Side-chain chemistry at the interface between a nanobody and a TfoX N-terminal domain

A helical surface that mixes charged, polar and hydrophobic side chains poses a problem of compensation: a binder must cover the nonpolar patches while supplying partners for the polar groups it strips of water. Such a site was examined on a TfoX N-terminal domain-containing protein from Micromonosporaceae, with a nanobody as the binder. All structures and changes in binding described here came from computation, and none was measured.

Target sequence, possibly one domain of the protein: MPSRKVSTPQWEQLLAAVQDLHPEVTSGAMFGMPCAKAGGKAFMGSFDGGAVFKLDEPTRGQALSLAGSELFDPSGGRPMREWIVVGVHHQDRWITFAQAALDKVRPA

Starting nanobody: QVQLVESGGGLVQPGRSLRLSCAASGYPVSILDMAWYRQAPGKQRELVASIFVSGSTEYADSVKGRFTISRDNGKNTVYLQMNSLKPEDTAVYYCNVFYGKYWGQGTQVTVSS

Structure prediction before any mutation:
Amino acid sequence: MPSRKVSTPQWEQLLAAVQDLHPEVTSGAMFGMPCAKAGGKAFMGSFDGGAVFKLDEPTRGQALSLAGSELFDPSGGRPMREWIVVGVHHQDRWITFAQAALDKVRPA
Amino acid sequence: QVQLVESGGGLVQPGRSLRLSCAASGYPVSILDMAWYRQAPGKQRELVASIFVSGSTEYADSVKGRFTISRDNGKNTVYLQMNSLKPEDTAVYYCNVFYGKYWGQGTQVTVSS
């Protein structure tokens, strides 16, 4: 079966834009999912043709309200409450969610 | 961290114009979806205008054709041009990022004779 944890051109574009703005951001993997990290903490990743973001309220609620967005549930069982999958149809919103997610994981 | 400072409010007569500014620091405004909200006394905060990274804009029905949101990447500032002001536009105006996570302190607009 095709992996849901593959990089896409849209993900690579997002990662490049975020790294351009925030040089401390590194690329990596989270259980095989391509992701971005700051200070060793993953905050966004490439999933299911979209992107997934670790968010606080109220930003999390806004991300989830976009059509087709879902809680991140890579095992199909128990969703990870803070992580929202935002589909590629909303990629124009990804940079805002990426930066909110980065802000959440940055050291004080 | 994002910091936002609104300015440009004041007392004006009906039918006049004001331009509000939201100076941002911490992130370039070119890469943020940003919005203006307003809160009149005794009312809840309401969305007025949004500008998206793509350059697309959206407006509340009550302000369409009168208000224009824009940004100046060189000054890292988002603007709200308010034309044909009405007493109903009296409110504290706030800009925000991250869909309400960070707000400025607000700037008072009062439309009265």

Residues are numbered sequentially along each chain, not by an antibody scheme. Target residues are labelled as such, and all others belong to the nanobody. In the starting model, CDR1 reached from target L21 and H22 to target R93 and T96, CDR2 lay against target R93 and I95, and CDR3 spanned target D56 to Q62 and R93 to D103. Each mutant was made from the best design so far and compared with it.

(1) The first mutant combined D33Q and G100E. In CDR1, D33 had formed a salt bridge with target R93 and lain against target T96, hydrogen-bonding to it through the backbone; G100 in CDR3 had grazed target P58. The pair was predicted to weaken binding greatly and was discarded. No reliable pose emerged. Either the lost charge pair or a side chain in place of glycine could have been responsible.

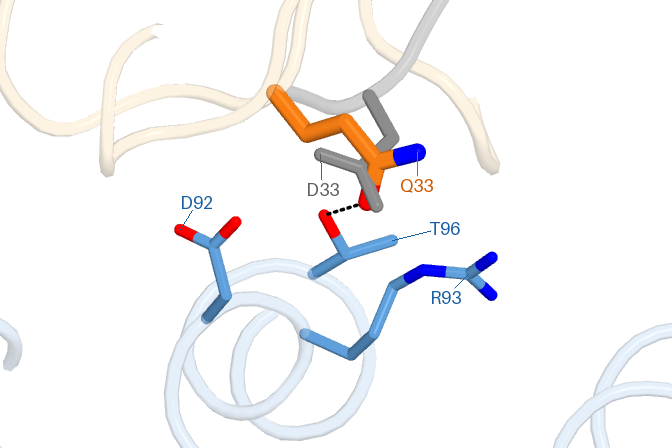
D33Q beside target D92, R93 and T96, with the old side chain gray, the new one orange and target residues blue. Each close-up shows one of several predicted models, with close polar atoms joined by dashes; the text goes by what most predictions agree on, which may be fewer bonds.

(2) Y102P replaced a CDR3 tyrosine that had rested against target D103 and hydrogen-bonded to it. The mutant ranked far lower and could not be placed with confidence. Proline has no hydrogen-bond donor and constrains the backbone, and either property may have mattered.

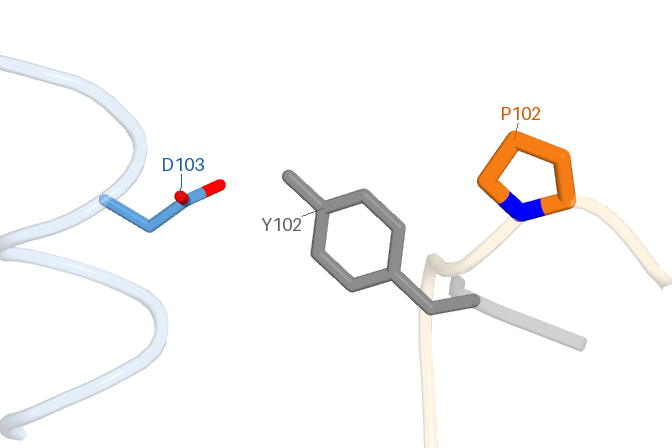
Y102P beside target D103.

(3) Y102L put leucine in place of the same partner of target D103. This was expected to hurt binding badly, and the pose was uncertain. Since leucine lacks proline's backbone constraint, the two results together pointed to the loss of tyrosine's ring and hydroxyl.

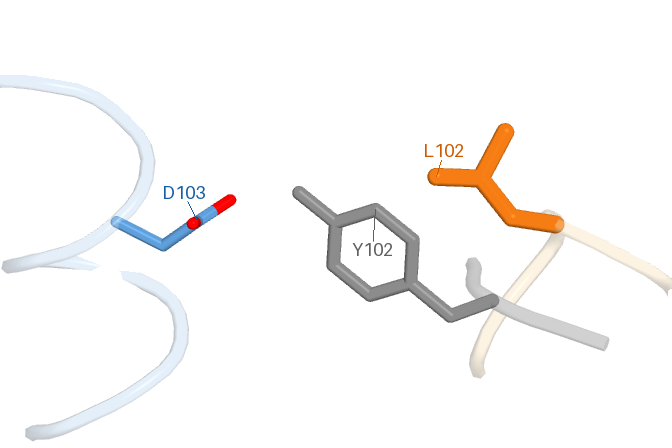
Y102L with target D103.

(4) D33N exchanged the carboxylate that had paired with target R93 for an amide of similar size. Binding was predicted to be severely impaired, and no dependable complex was obtained. With shape nearly preserved, the negative charge was probably what counted, as would suit a position facing arginine.

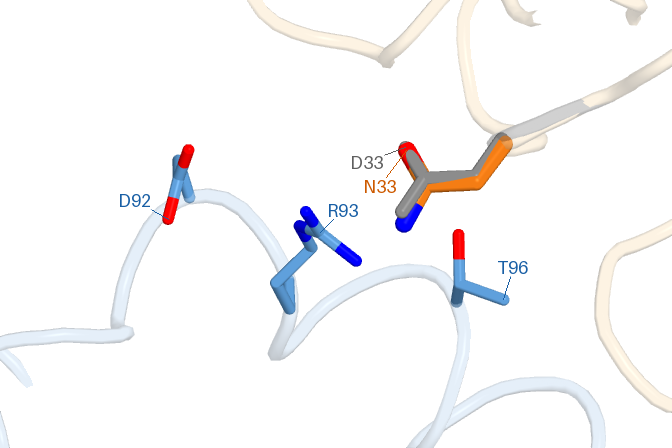
D33N near target D92, R93 and T96.

(5) I31M and F98M were introduced together. I31 in CDR1 had contacted target L21 and Q99, with a backbone hydrogen bond to the latter. F98 in CDR3 had covered target T96, Q99 and A100 and made a backbone hydrogen bond to target T59. The mutant ranked far lower and lacked a trustworthy pose. Both replacements exchanged a compact or rigid group for a flexible one, but their effects could not be separated.

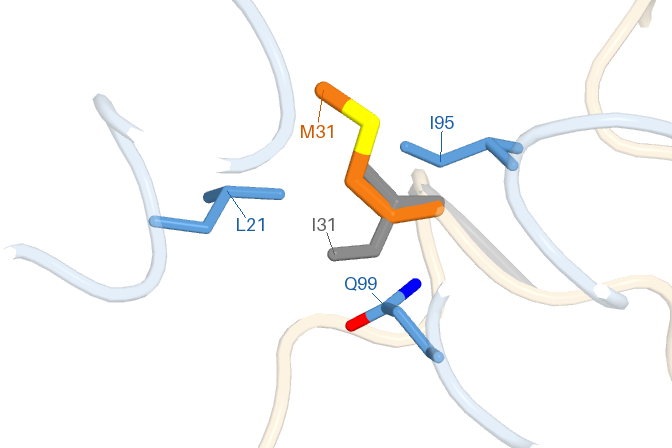
I31M among target L21, I95 and Q99.

(6) F98M was next paired with K101R. Besides removing the ring over target T96, Q99 and A100, this changed a CDR3 lysine that had formed salt bridges with target D56 and D103. The combination was predicted to weaken binding, and its placement remained unresolved. Arginine kept the positive charge, so the cause may have been its broader shape or the missing ring.

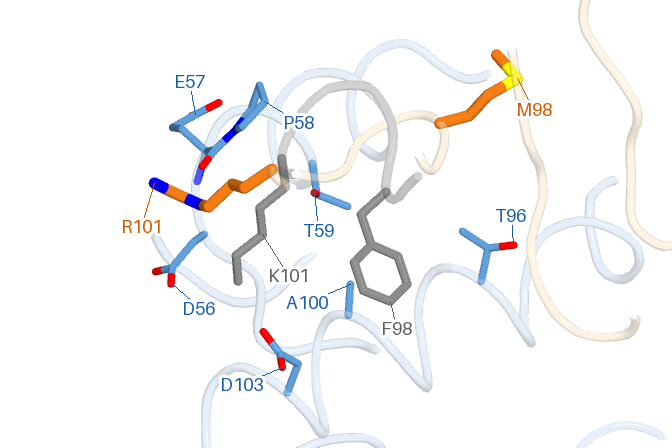
K101R and F98M with target D56, T59, T96, A100 and D103.

(7) D33L and F98Q altered the partner of target R93 and the ring lying across target T96, Q99 and A100. A large loss of binding was predicted, with no credible pose. A charged position had become hydrophobic and a hydrophobic one polar, and either mismatch might have sufficed.

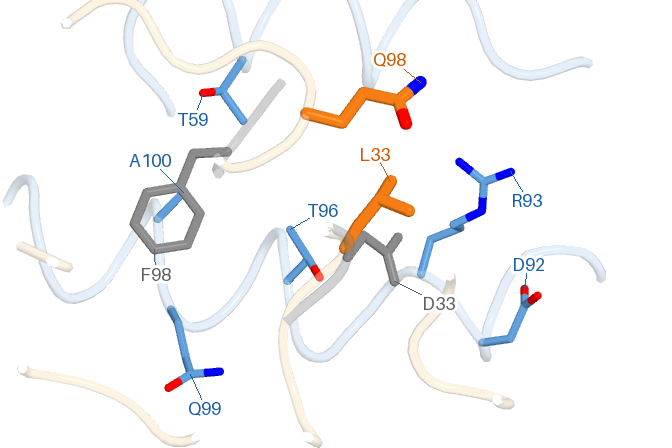
F98Q and D33L near target T59, R93, T96, Q99 and A100.

(8) Y99D replaced a CDR3 tyrosine that had lain against target Q62 and F97 and hydrogen-bonded to target R93. It was expected to hurt considerably, and no position on the target was well supported. Although aspartate can pair with arginine, it was probably too short here and could not reproduce the ring's nonpolar contacts.

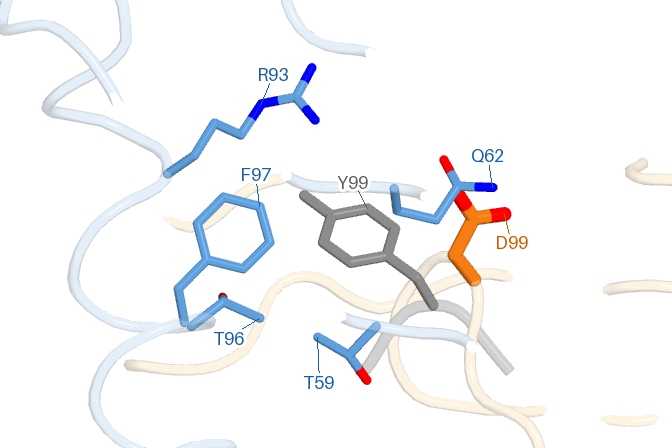
Y99D with target Q62, R93, T96 and F97.

(9) Y27N shortened a CDR1 residue that had contacted target H22 and Q99 and hydrogen-bonded to target R106 and the backbone of target Q99. The replacement was predicted to improve binding, and the mutant became the best design so far. N27 only brushed target H22 and Q99, while L32 gained contact with target Q99 and Y99 with target T96. A small resettling of the loops may have helped, but the contacts did not readily explain the gain, particularly as the D33 salt bridge was absent from this model.

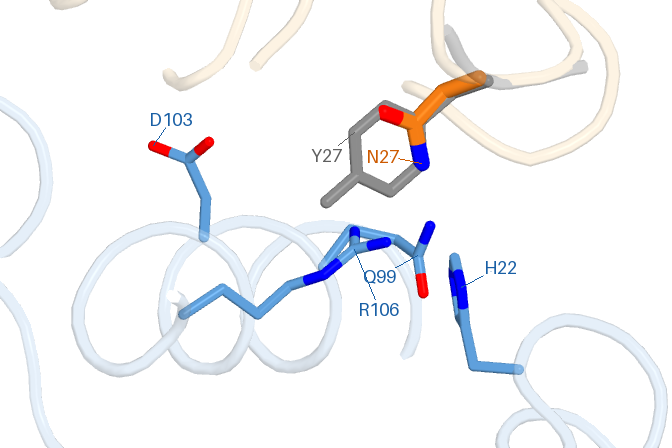
Y27N near target H22, Q99, D103 and R106.

(10) On the N27 design, F52S and F98L replaced two phenylalanines. F52 in CDR2 had rested against target R93, and F98 now lay over target Q99, A100 and D103. The mutant ranked far lower, with no convincing pose. Both replacements reduced the nonpolar surface offered to the target, a plausible cause that could not be assigned to either alone.

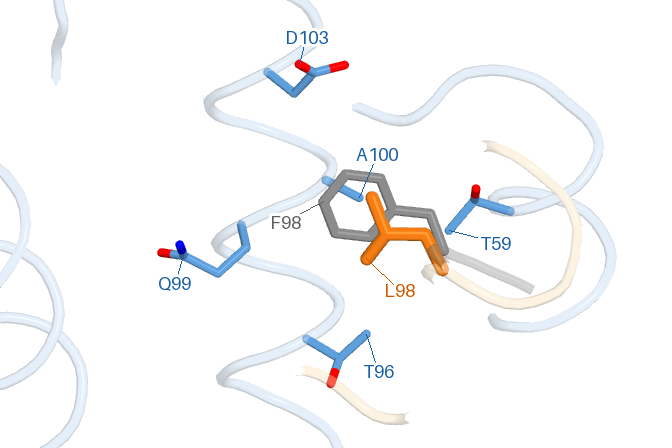
F98L with target T59, T96, Q99, A100 and D103.

(11) N27H and D33P changed the residue skimming target H22 and Q99 and the aspartate whose backbone hydrogen-bonded to target T96. Binding was predicted to weaken sharply, and the complex could not be modelled reliably. Proline, lacking both a charge and a backbone NH, was the likelier cause, although the histidine was not tested separately.

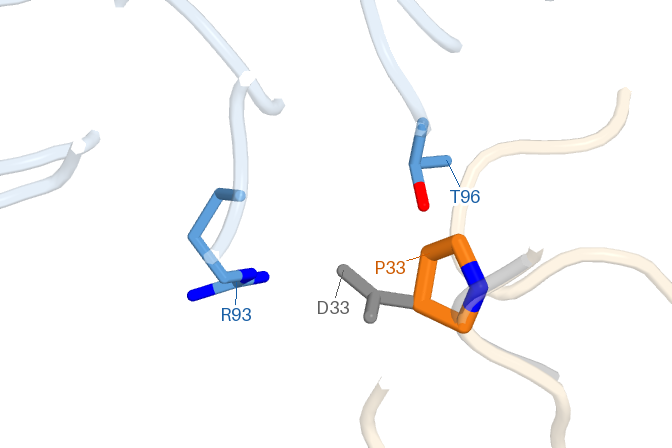
D33P beside target R93 and T96.

(12) I31M and L32I altered neighbouring CDR1 residues, of which I31 had touched target L21 and Q99, and L32 target Q99. The pair was predicted to strengthen binding greatly and was carried forward with N27. M31 contacted target L21 and I95 and restored the backbone hydrogen bond to target Q99, while I32 only grazed target T96 and Q99. N27 gained a hydrogen bond to target Q99, and D33 another to target T96. The longer methionine may have fitted the hydrophobic patch and seated the loop more closely, though the credit belonged to the pair. In hindsight, F98M seemed the likelier liability in mutant 5.

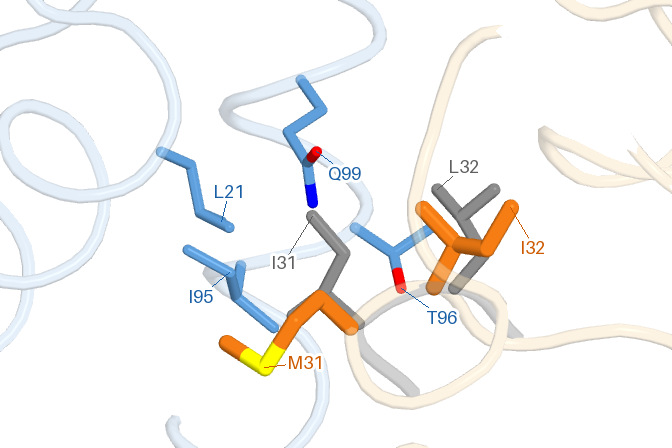
I31M and L32I with target L21, I95, T96 and Q99.

(13) I32L and D33R restored leucine at a position in light contact with target T96 and Q99, and replaced the aspartate hydrogen-bonded to target T96. This was expected to hurt binding severely, and the pose was indeterminate. Leucine had been accommodated in earlier designs, so suspicion fell mainly on placing a long, positive side chain near target R93.

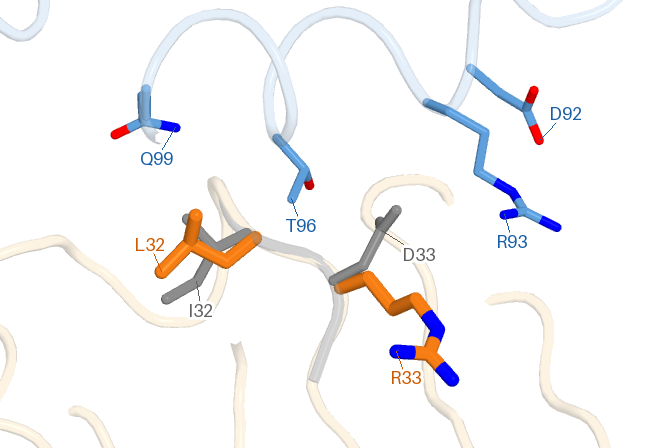
D33R and I32L near target D92, R93, T96 and Q99.

(14) F52H substituted a smaller, polar ring for the phenyl group against target R93. The mutant ranked far lower and yielded no secure pose. The position may need a hydrophobic surface to lie along the arginine, and histidine would be more costly to remove from water.

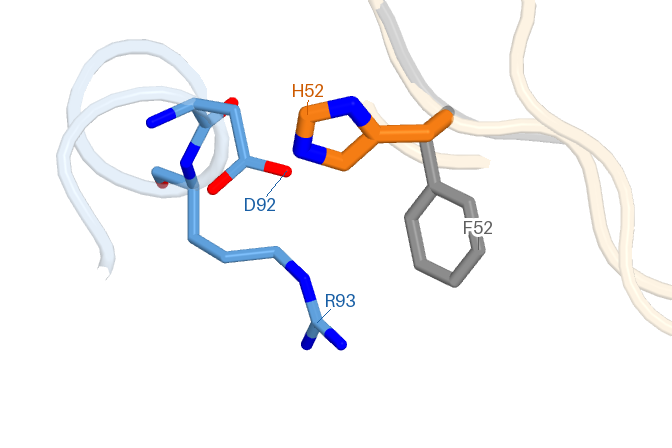
F52H beside target D92 and R93.

(15) Y99K and G100N were made together. Y99 had contacted target Q62, T96 and F97 and hydrogen-bonded to target R93, whereas G100 had just reached target P58. The prediction was for greatly impaired binding, without a reliable placement. Lysine removed the ring and brought positive charge towards the arginine, while asparagine may have crowded or strained the loop; neither effect was isolated.

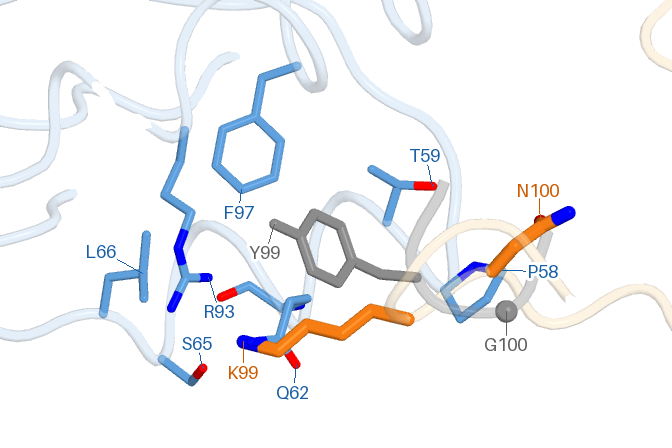
Y99K and G100N with target P58, Q62, R93 and F97.

(16) F52L put an aliphatic side chain in place of the ring against target R93. Predicted binding was essentially unchanged, and the best design so far kept F52. L52 maintained the contact with the arginine, and Y99 additionally reached target T59. Set beside F52H, this suggested that hydrophobic character mattered more here than aromaticity.

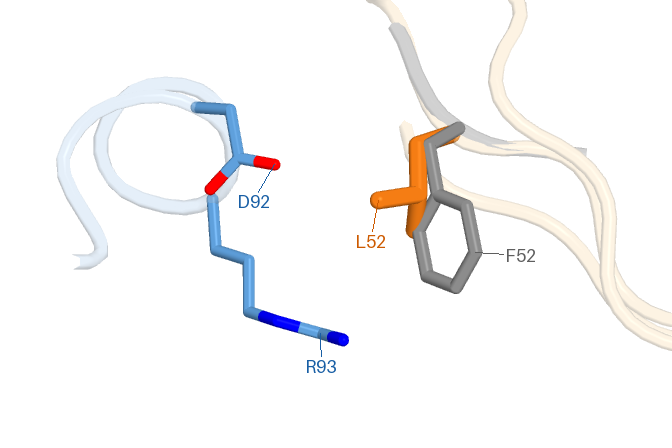
F52L with target D92 and R93.

(17) D33Y replaced the aspartate that lay against target T96 and hydrogen-bonded to it. The mutant ranked far lower, and its pose was unreliable. Tyrosine added bulk and removed the charge; since even asparagine had not served, the missing carboxylate near target R93 was the simplest explanation.

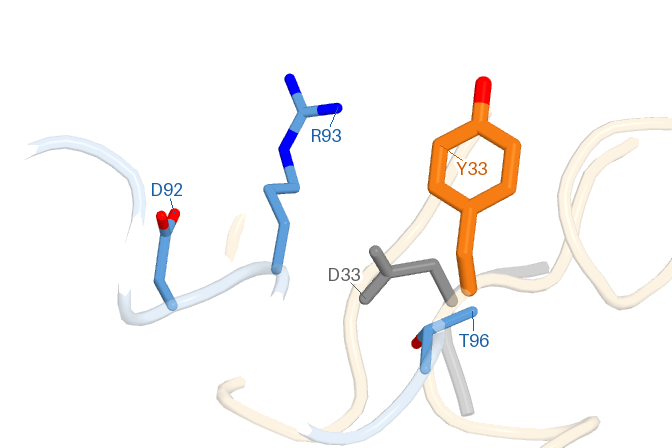
D33Y near target D92, R93 and T96.

(18) N27Y and P28M changed two CDR1 residues, of which N27 had hydrogen-bonded to target Q99 and P28 had rested against target L21. The pair was expected to help binding and became the best design so far. Y27 lay against target H22 and Q99 and hydrogen-bonded to target D103 and R106, while M28 made only slight contact with target L21. Removing this tyrosine had been favourable in mutant 9, so its value probably depended on the surrounding loop. The changes at 28, 31 and 32 may have positioned it better, but its contribution could not be separated from that of P28M.

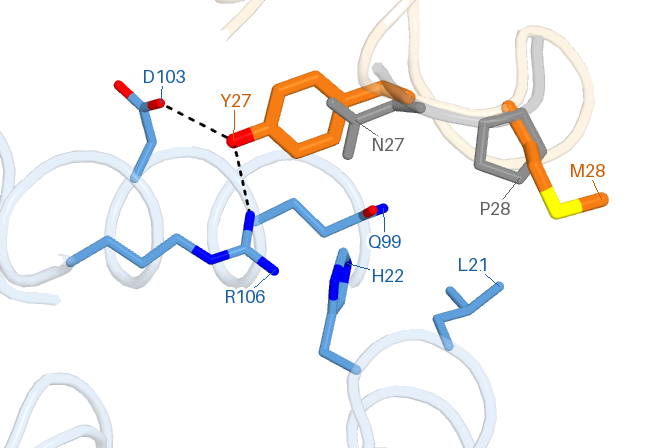
N27Y and P28M with target L21, H22, Q99, D103 and R106.

(19) F98W and Y102K replaced the ring covering target T96, Q99, A100 and D103 and the tyrosine hydrogen-bonded to target D103. They were predicted to weaken binding markedly, and no well-defined complex resulted. Tryptophan may have been too large, and lysine, despite a charge complementary to aspartate, lacked the tyrosine ring. Either could account for the loss.

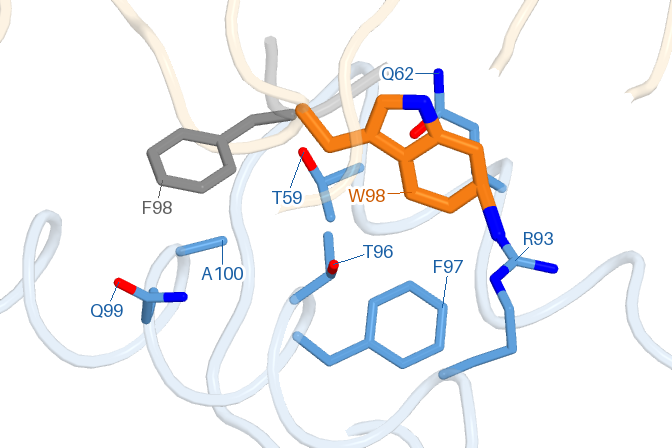
F98W among target T59, T96, F97, Q99 and A100.

The best design overall was mutant 18, which ranked far higher than the start and had a confidently predicted interface. With position 27 returned to tyrosine, it differed from the starting nanobody only by P28M, I31M and L32I.

Final nanobody: QVQLVESGGGLVQPGRSLRLSCAASGYMVSMIDMAWYRQAPGKQRELVASIFVSGSTEYADSVKGRFTISRDNGKNTVYLQMNSLKPEDTAVYYCNVFYGKYWGQGTQVTVSS

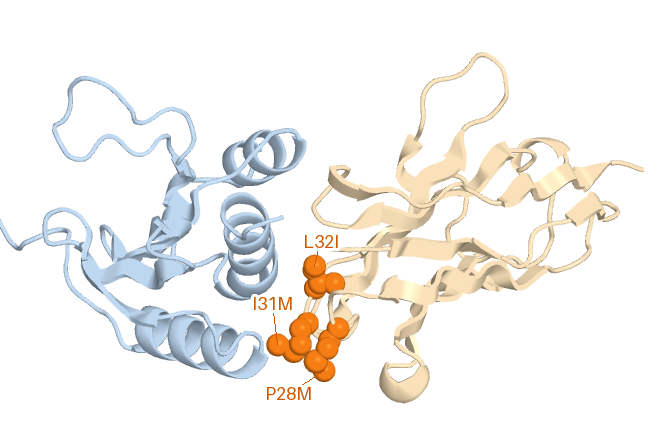
The final complex, with the target pale blue, the nanobody pale orange and side chains differing from the start as orange spheres.

For this target, the predictions favoured a binder that held the helical face from target R93 to D103 with complementary charges and nonpolar cover. Position 33 called for aspartate, which in the final model paired with target R93 and hydrogen-bonded to target T96. Position 52 needed a hydrophobic side chain against the same arginine, with phenylalanine and leucine about equivalent, and V53 covered target I95. In CDR3, the models favoured tyrosine at 99, against target Q62, T96, F97 and R93, and tyrosine at 102, against target D103. Phenylalanine at 98, glycine at 100 and the lysine at 101 that bridged target D56 and D103 also appeared worth keeping, although they were changed only in combinations.

The predicted gains all came from the CDR1 segment facing target L21, H22 and Q99, where M31 with I32 was favoured, followed by Y27 with M28. The predictions argued against neutralising or reversing the charge at 33, placing a polar residue at 52, or giving up the CDR3 aromatic residues, even for a charge that appeared to complement the target.